# Shaping a nanobody against a Peptoniphilus PF07374 protein

The surface this nanobody covers is mostly helical, with aliphatic side chains set among acidic and other polar ones and a short loop at one edge. It belongs to a PF07374 family protein from Peptoniphilus, and the sequence shown may be a single domain of it.

Target: MSRLTPKQYLSQIRHLDSEINSNLLLIEDLKSRALKLGGFNTGDKVQNSKSNNFTNWIDKSVDLEKKIDRQIDKLVDLKDKINREINKMSNPLHRLILINHYILDRSLIEISSTYTYDYSYIKHAHGHALQEFKRCNEEIFK

Starting nanobody: DVQLVESGGGLVQPGGSLRLSCAASESSFYLMPMAWYRQGPGEQRELVAVILSRRNTVYADSVKGRFTISRDNAKNMVYLLMSNLRPEDTAVYYCNRGLSGPWGQGTQVTVSS

Nothing here is tested in an assay: all structures and all effects on binding are computed. Residues are numbered sequentially along each chain, not by an antibody scheme.

At the start, the binder's CDR1 lies against target I72, K79, D80, I103 and L104. CDR2 covers the target helix from D17 to L24 and reaches D105 and E110, while CDR3 meets target residues from E65 to D73. Each design adds swaps to the running best, initially the starting nanobody, and is compared with it.

## G98Y

Swapping G98 for tyrosine in CDR3 is predicted to be beneficial. The glycine only grazes target D69 and I72, whereas the ring rests against L24 and I72, plausibly filling hydrophobic space between helices. Other contacts shift too: binder D61 gains a hydrogen bond to target S32, while binder S53 and N56 lose theirs to D105 and N21. This design becomes the running best.

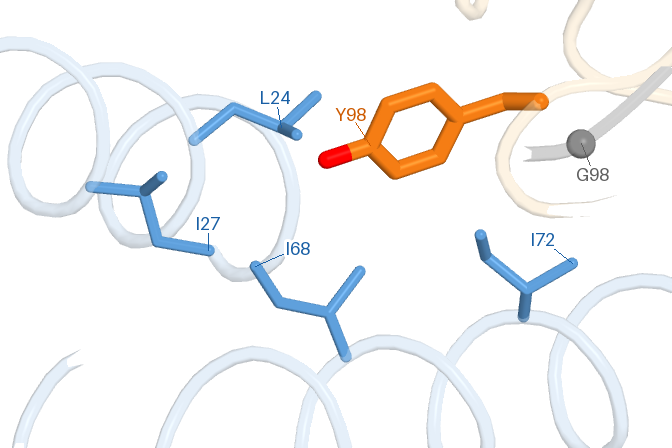
G98Y near target L24, I27, I68 and I72, with the old binder laid onto the new pose, the old side chain gray, the new one orange and target residues blue. Each close-up shows one of several predicted models, with close polar atoms joined by dashes; some don't hold up in repeat predictions, and the text doesn't count them.

## M32Y

In CDR1, M32Y is predicted to be beneficial. The methionine makes no lasting contact, but the tyrosine leans on target V76. A broad, rigid ring probably covers this nonpolar spot better than a flexible chain does. Y32 is carried forward.

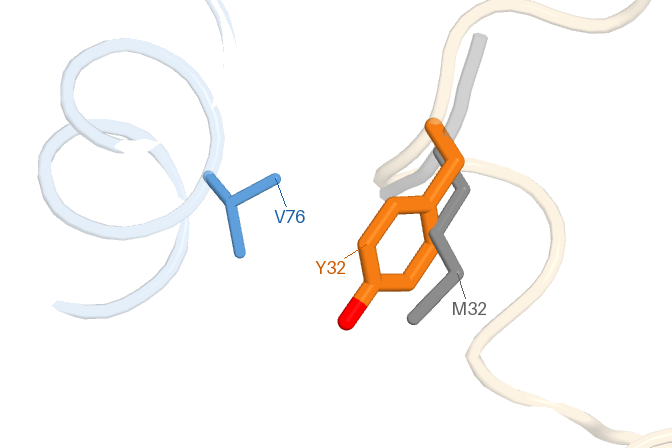
M32Y beside target V76.

## L31R and Y32P

Together, the CDR1 swaps L31R and Y32P are predicted to be strongly deleterious. Beforehand, binder L31 touches target V76 and K79, and Y32 also touches V76; afterwards, the binder cannot be placed reliably. Arginine brings positive charge toward K79, and proline removes the ring and constrains the backbone, so either could be responsible. Both are dropped.

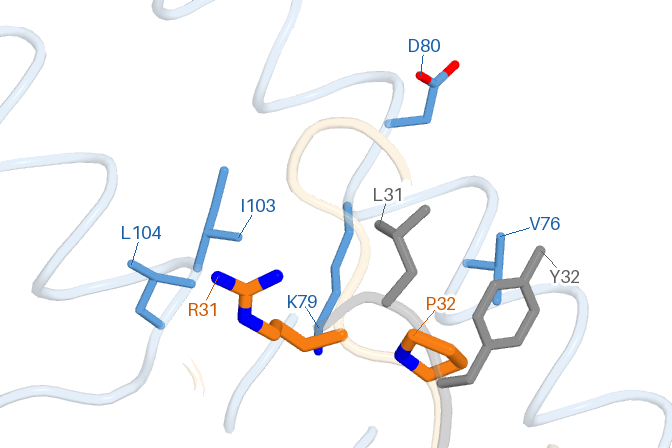
L31R and Y32P with target V76, K79, D80, I103 and L104.

## L52T, R54G and N56G

Combining L52T, R54G and N56G in CDR2 is predicted to be beneficial. Binder L52 lies against target I20, N21 and L24; threonine keeps the N21 contact and hydrogen-bonds to D17. Position 54 trades a salt bridge with target E110 for a backbone hydrogen bond to D17. Position 56 gives up its own bond to D17 and now only brushes D17 and N21.

Nearby, binder S53 gains hydrogen bonds to target K79 and, through its backbone, D17. Binder Y32 picks up target I72 as Y98 loses it. Smaller side chains may let the loop settle around the D17 carboxylate, though no single swap can take the credit. All three join the running best.

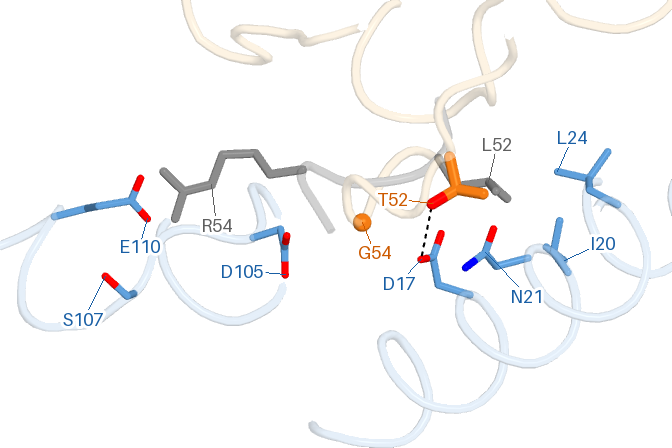
L52T and R54G with target D17, I20, N21, L24, D105, S107 and E110.

## L31F, G54V and T57I

The design with L31F in CDR1 and G54V and T57I in CDR2 is predicted to be deleterious. Binder F31 adds target D80 to the leucine's contacts. V54 keeps the backbone bond to target D17 and presses against D17 and D105, while I57 forms a backbone hydrogen bond to N21, which the threonine only skims. Framework N73 loses its hydrogen bond to the backbone of target L104.

Valine between acidic groups may be costly, but these mostly added contacts do not clearly explain the result. The running best stands.

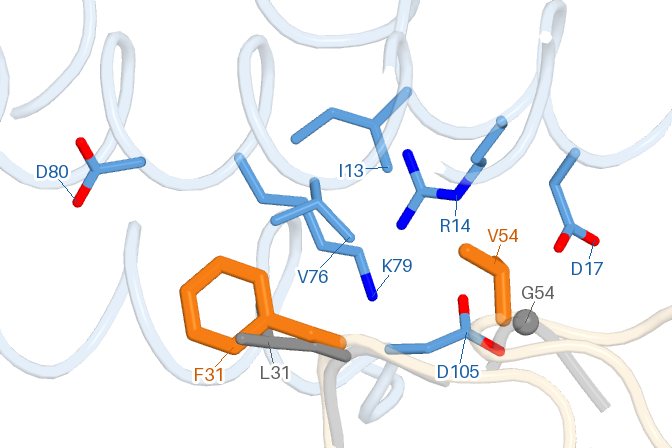
L31F and G54V with target I13, R14, D17, V76, K79, D80 and D105.

## T52G

On its own, T52G is predicted to be strongly deleterious. Binder T52 hydrogen-bonds to target D17 and sits against N21, and glycine maintains neither contact. The loop appears to need a side chain here, so threonine stays.

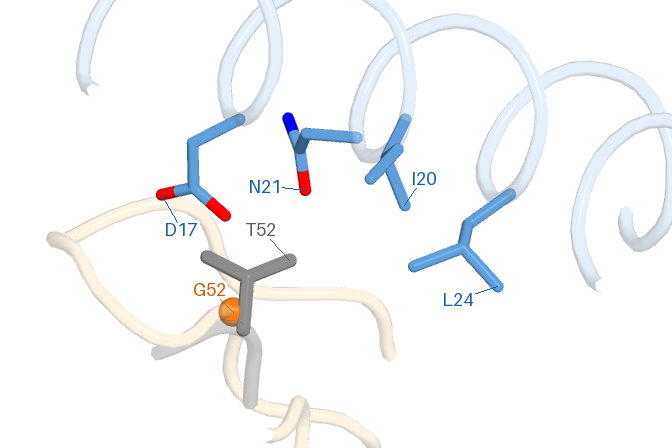
T52G with target D17, I20, N21 and L24.

## T52S and G56Q

Pairing T52S with G56Q in CDR2 is predicted to be highly deleterious. Serine retains the hydrogen bond to target D17 but loses the close fit against N21. Glutamine, replacing a glycine that scarcely reaches the target, hydrogen-bonds to D17, S18 and N21, and binder D72 gains a salt bridge with target R106. The added polar contacts do not make for a better design, perhaps because those groups are already well served by water. Neither swap is kept.

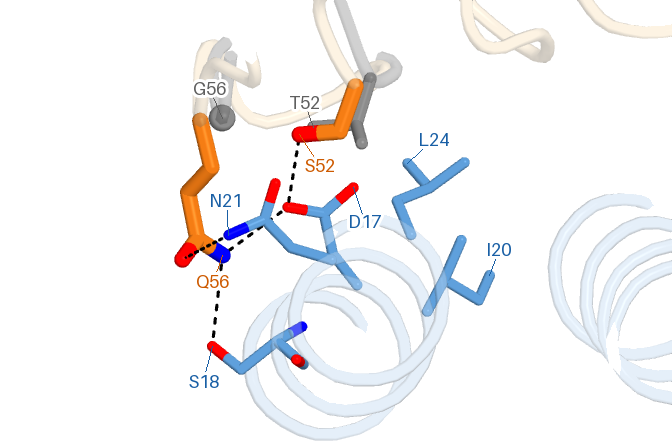
G56Q and T52S with target D17, S18, I20, N21 and L24.

## T52V

The swap T52V is predicted to be deleterious, though less so than glycine. Valine has nearly the shape of threonine and nestles against target D17, I20 and N21, but it cannot hydrogen-bond to D17. Placing a methyl where the carboxylate had a hydroxyl partner is the likely cost. T52 remains.

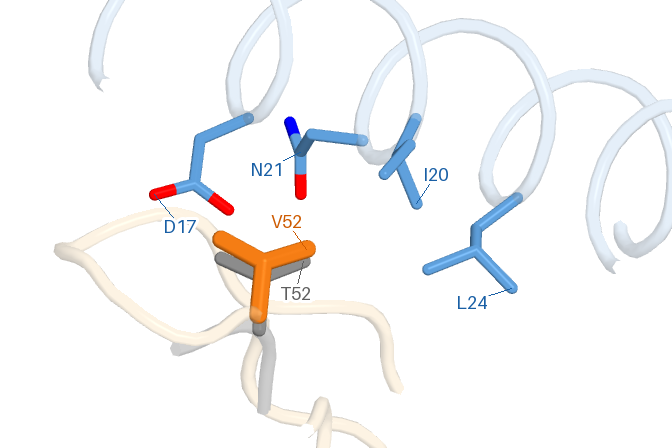
T52V with target D17, I20, N21 and L24.

## Y32R, V58A and Y98E

With one swap in each CDR, the combination of Y32R, V58A and Y98E is predicted to be severely deleterious. In the running best, binder Y32 covers target I72 and V76, V58 meets L24, L25 and E28, and Y98 meets L24 and I68. No dependable pose emerges for the new design. Charging both aromatic positions and trimming the valine probably strips away too much hydrophobic contact, although their separate shares are unknown. All are discarded.

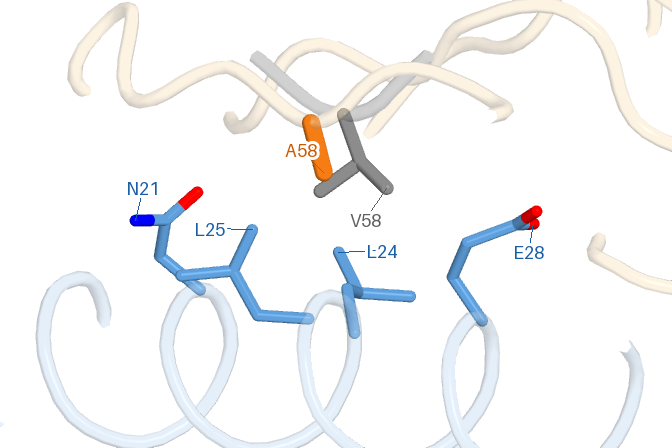
V58A with target N21, L24, L25 and E28.

## S100R

In CDR3, S100R is predicted to be neutral. The serine has no persistent contact at this stage, while arginine forms salt bridges with target D69 and D73. Binder N73 also settles against target L104. The charge pairing may only repay the cost of desolvating and ordering a long side chain. The running best keeps S100.

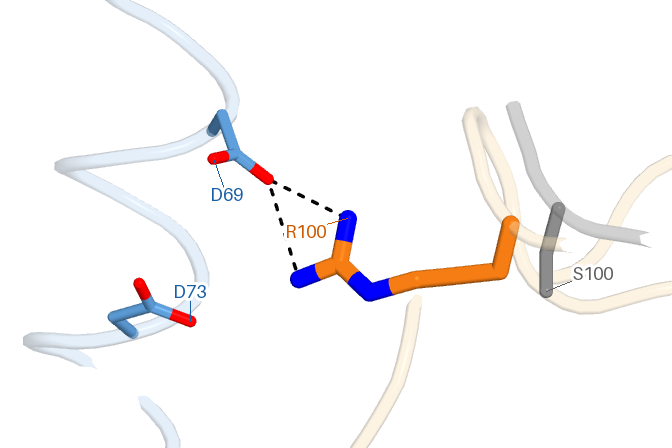
S100R with target D69 and D73.

## T52E

Introducing glutamate through T52E is predicted to be strongly deleterious. It touches target I20 and N21 and hydrogen-bonds to the N21 backbone, but puts a negative charge beside D17, where threonine offers a hydrogen bond. Binder S53 loses its backbone bond to D17, and binder Y32 and N73 lose their contact with I72 and bond to L104, respectively. Repulsion plausibly unsettles the wider interface, and the swap is dropped.

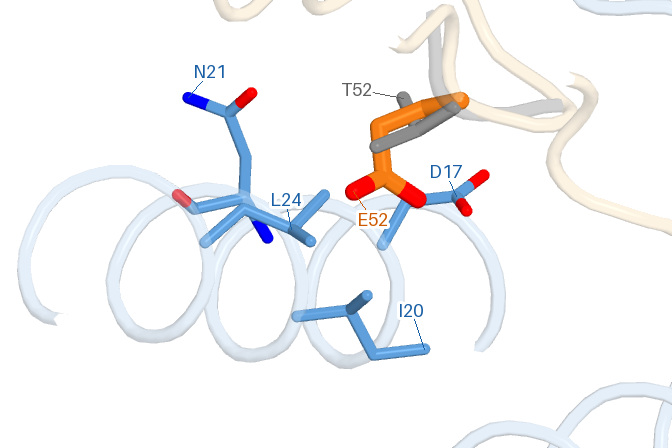
T52E with target D17, I20, N21 and L24.

## T52S

Taken alone, T52S is predicted to be highly deleterious. The hydrogen bond to target D17 survives, but the N21 contact goes, as does the bond from binder N73 to the target L104 backbone. Serine is therefore enough to cause a large loss without G56Q.

Since valine fares less badly, the branched shape of threonine seems to matter even more than its hydroxyl. Only threonine supplies both, and it stays.

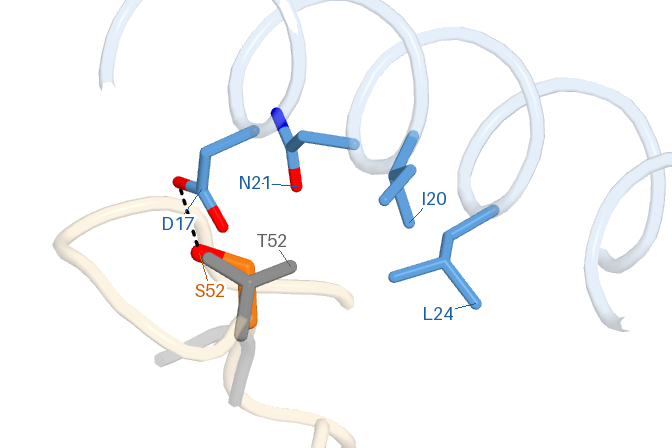
T52S with target D17, I20, N21 and L24.

## Y30S and L31Y

The CDR1 pair Y30S and L31Y is predicted to be beneficial. Binder Y30 rests on target I103 and L104, with a backbone hydrogen bond to K79; serine merely brushes K79 and L104. Meanwhile, Y31 keeps the leucine's contacts with target V76 and K79 and extends to D80 and I103.

In effect, the ring moves one position along, where it may better suit a patch that is partly nonpolar and partly charged. The swaps are not tested separately, and both enter the running best.

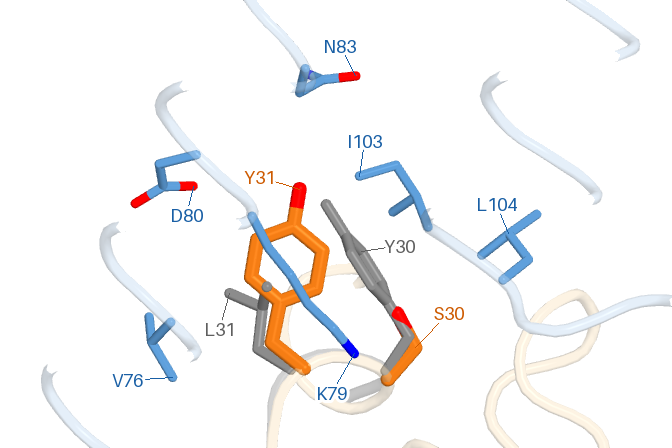
L31Y and Y30S with target V76, K79, D80, N83, I103 and L104.

## S53P

Placing proline in CDR2 with S53P is predicted to be neutral. The serine hydrogen-bonds to target D17 through backbone and side chain, and also to K79. Proline gives these up and touches target L75 instead. Nonpolar contact and a stiffer loop may offset the lost bonds. S53 is retained.

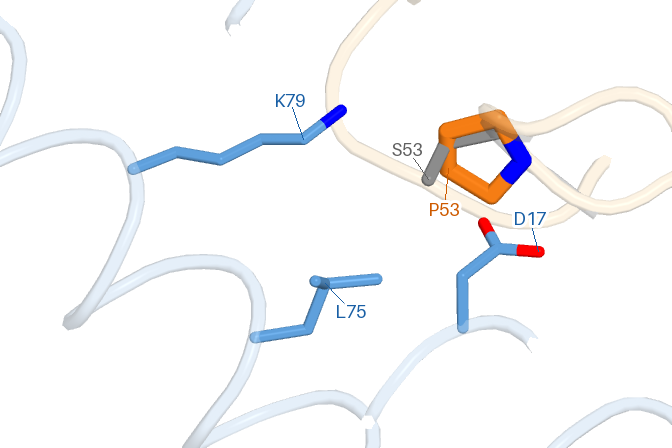
S53P with target D17, L75 and K79.

## P33L

In CDR1, P33L is predicted to be deleterious. Leucine keeps the proline's contact with target I72 and adds I20, and binder D61 gains a backbone hydrogen bond to target E28. These gains leave the outcome unexplained; proline may help hold the loop's shape. The running best keeps it.

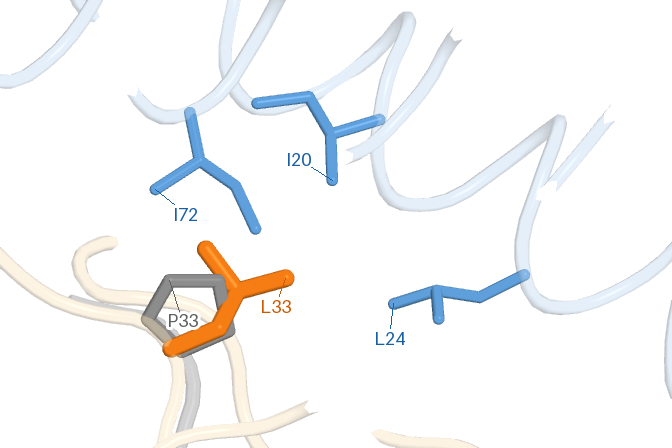
P33L with target I20, L24 and I72.

## Y31R and S53N

Making Y31R in CDR1 with S53N in CDR2 is predicted to be strongly deleterious, and the binder adopts a different pose. Position 31 leaves target V76, K79, D80 and I103. The arginine instead touches I72, forms salt bridges with E65 and D69, and comes near the like charge of target K31. Binder N53 has no stable contact to replace the serine's bonds to target D17 and K79.

Both designs containing R31 lose the pose, which casts suspicion on arginine there, but each includes another swap. This pair is dropped.

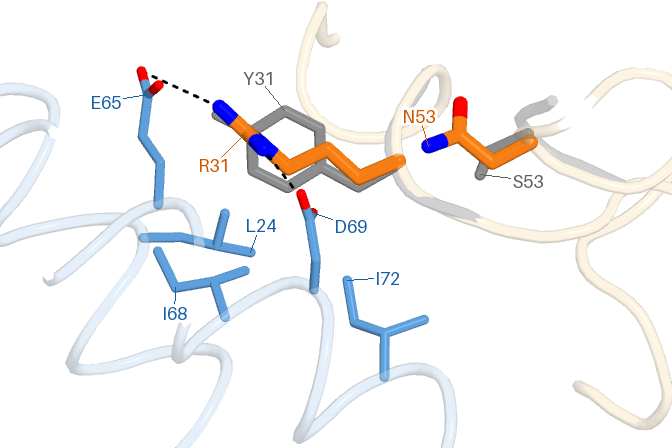
Y31R and S53N with target L24, E65, I68, D69 and I72, the old binder laid onto the new pose.

## R55K

The conservative CDR2 swap R55K is predicted to be neutral. Lysine keeps the hydrogen bond to the target D105 backbone but loses the arginine's salt bridges with D105 and E110, suggesting that they contribute little. R55 stays.

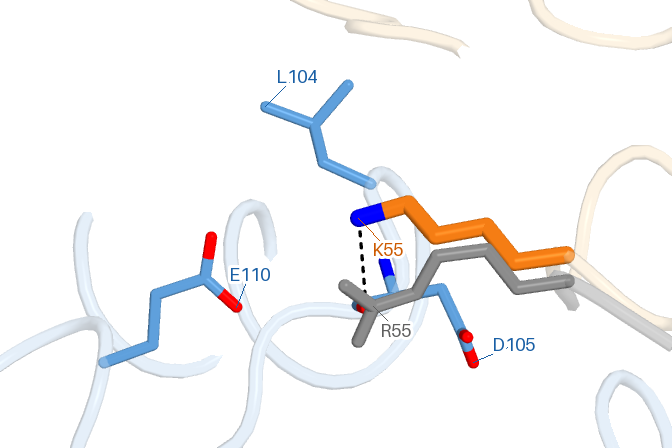
R55K with target L104, D105 and E110.

## The overall best design

The best design carries Y30S, L31Y, M32Y, L52T, R54G, N56G and G98Y. It is predicted to be a large improvement on the start, with a confidently modelled interface.

Its sequence: DVQLVESGGGLVQPGGSLRLSCAASESSFSYYPMAWYRQGPGEQRELVAVITSGRGTVYADSVKGRFTISRDNAKNMVYLLMSNLRPEDTAVYYCNRYLSGPWGQGTQVTVSS

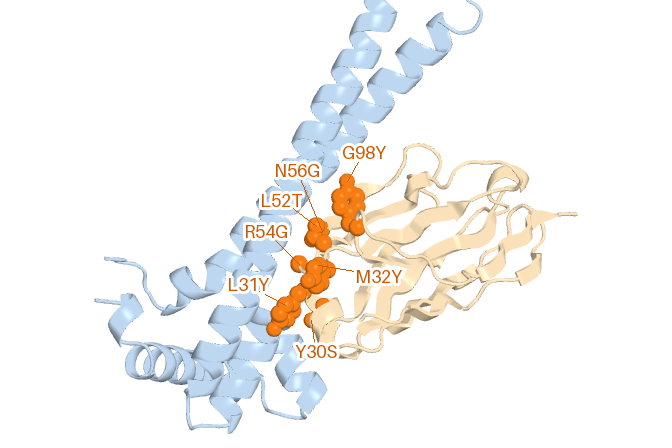
The whole final complex, with the target pale blue, the binder pale orange and side chains that differ from the start as orange spheres.

## What this target wants from a binder

The predictions favor aromatic cover over the target's aliphatic patches: binder Y32 on I72 and V76, Y98 on L24 and I68, and Y31, alongside a small S30, spanning V76, K79, D80 and I103. Binder V50 and V58 add nonpolar contact at target L24, and proline is preferred to leucine at position 33.

Around target D17, they favor a compact CDR2 that donates hydrogen bonds. Binder position 52 is the most demanding site examined, calling for threonine's branched shape and hydroxyl together. Glycines at 54 and 56 accompany it in the best design, while 53 accepts serine or proline and 55 accepts arginine or lysine.

The predictions argue against shrinking T52, removing its hydroxyl or placing an acid beside target D17. Charged replacements at binder positions 31, 32 and 98 also look risky, though they are only tried in combination. Extra salt bridges from position 100 bring no predicted gain, so a close fit appears to matter more here than added charge pairs.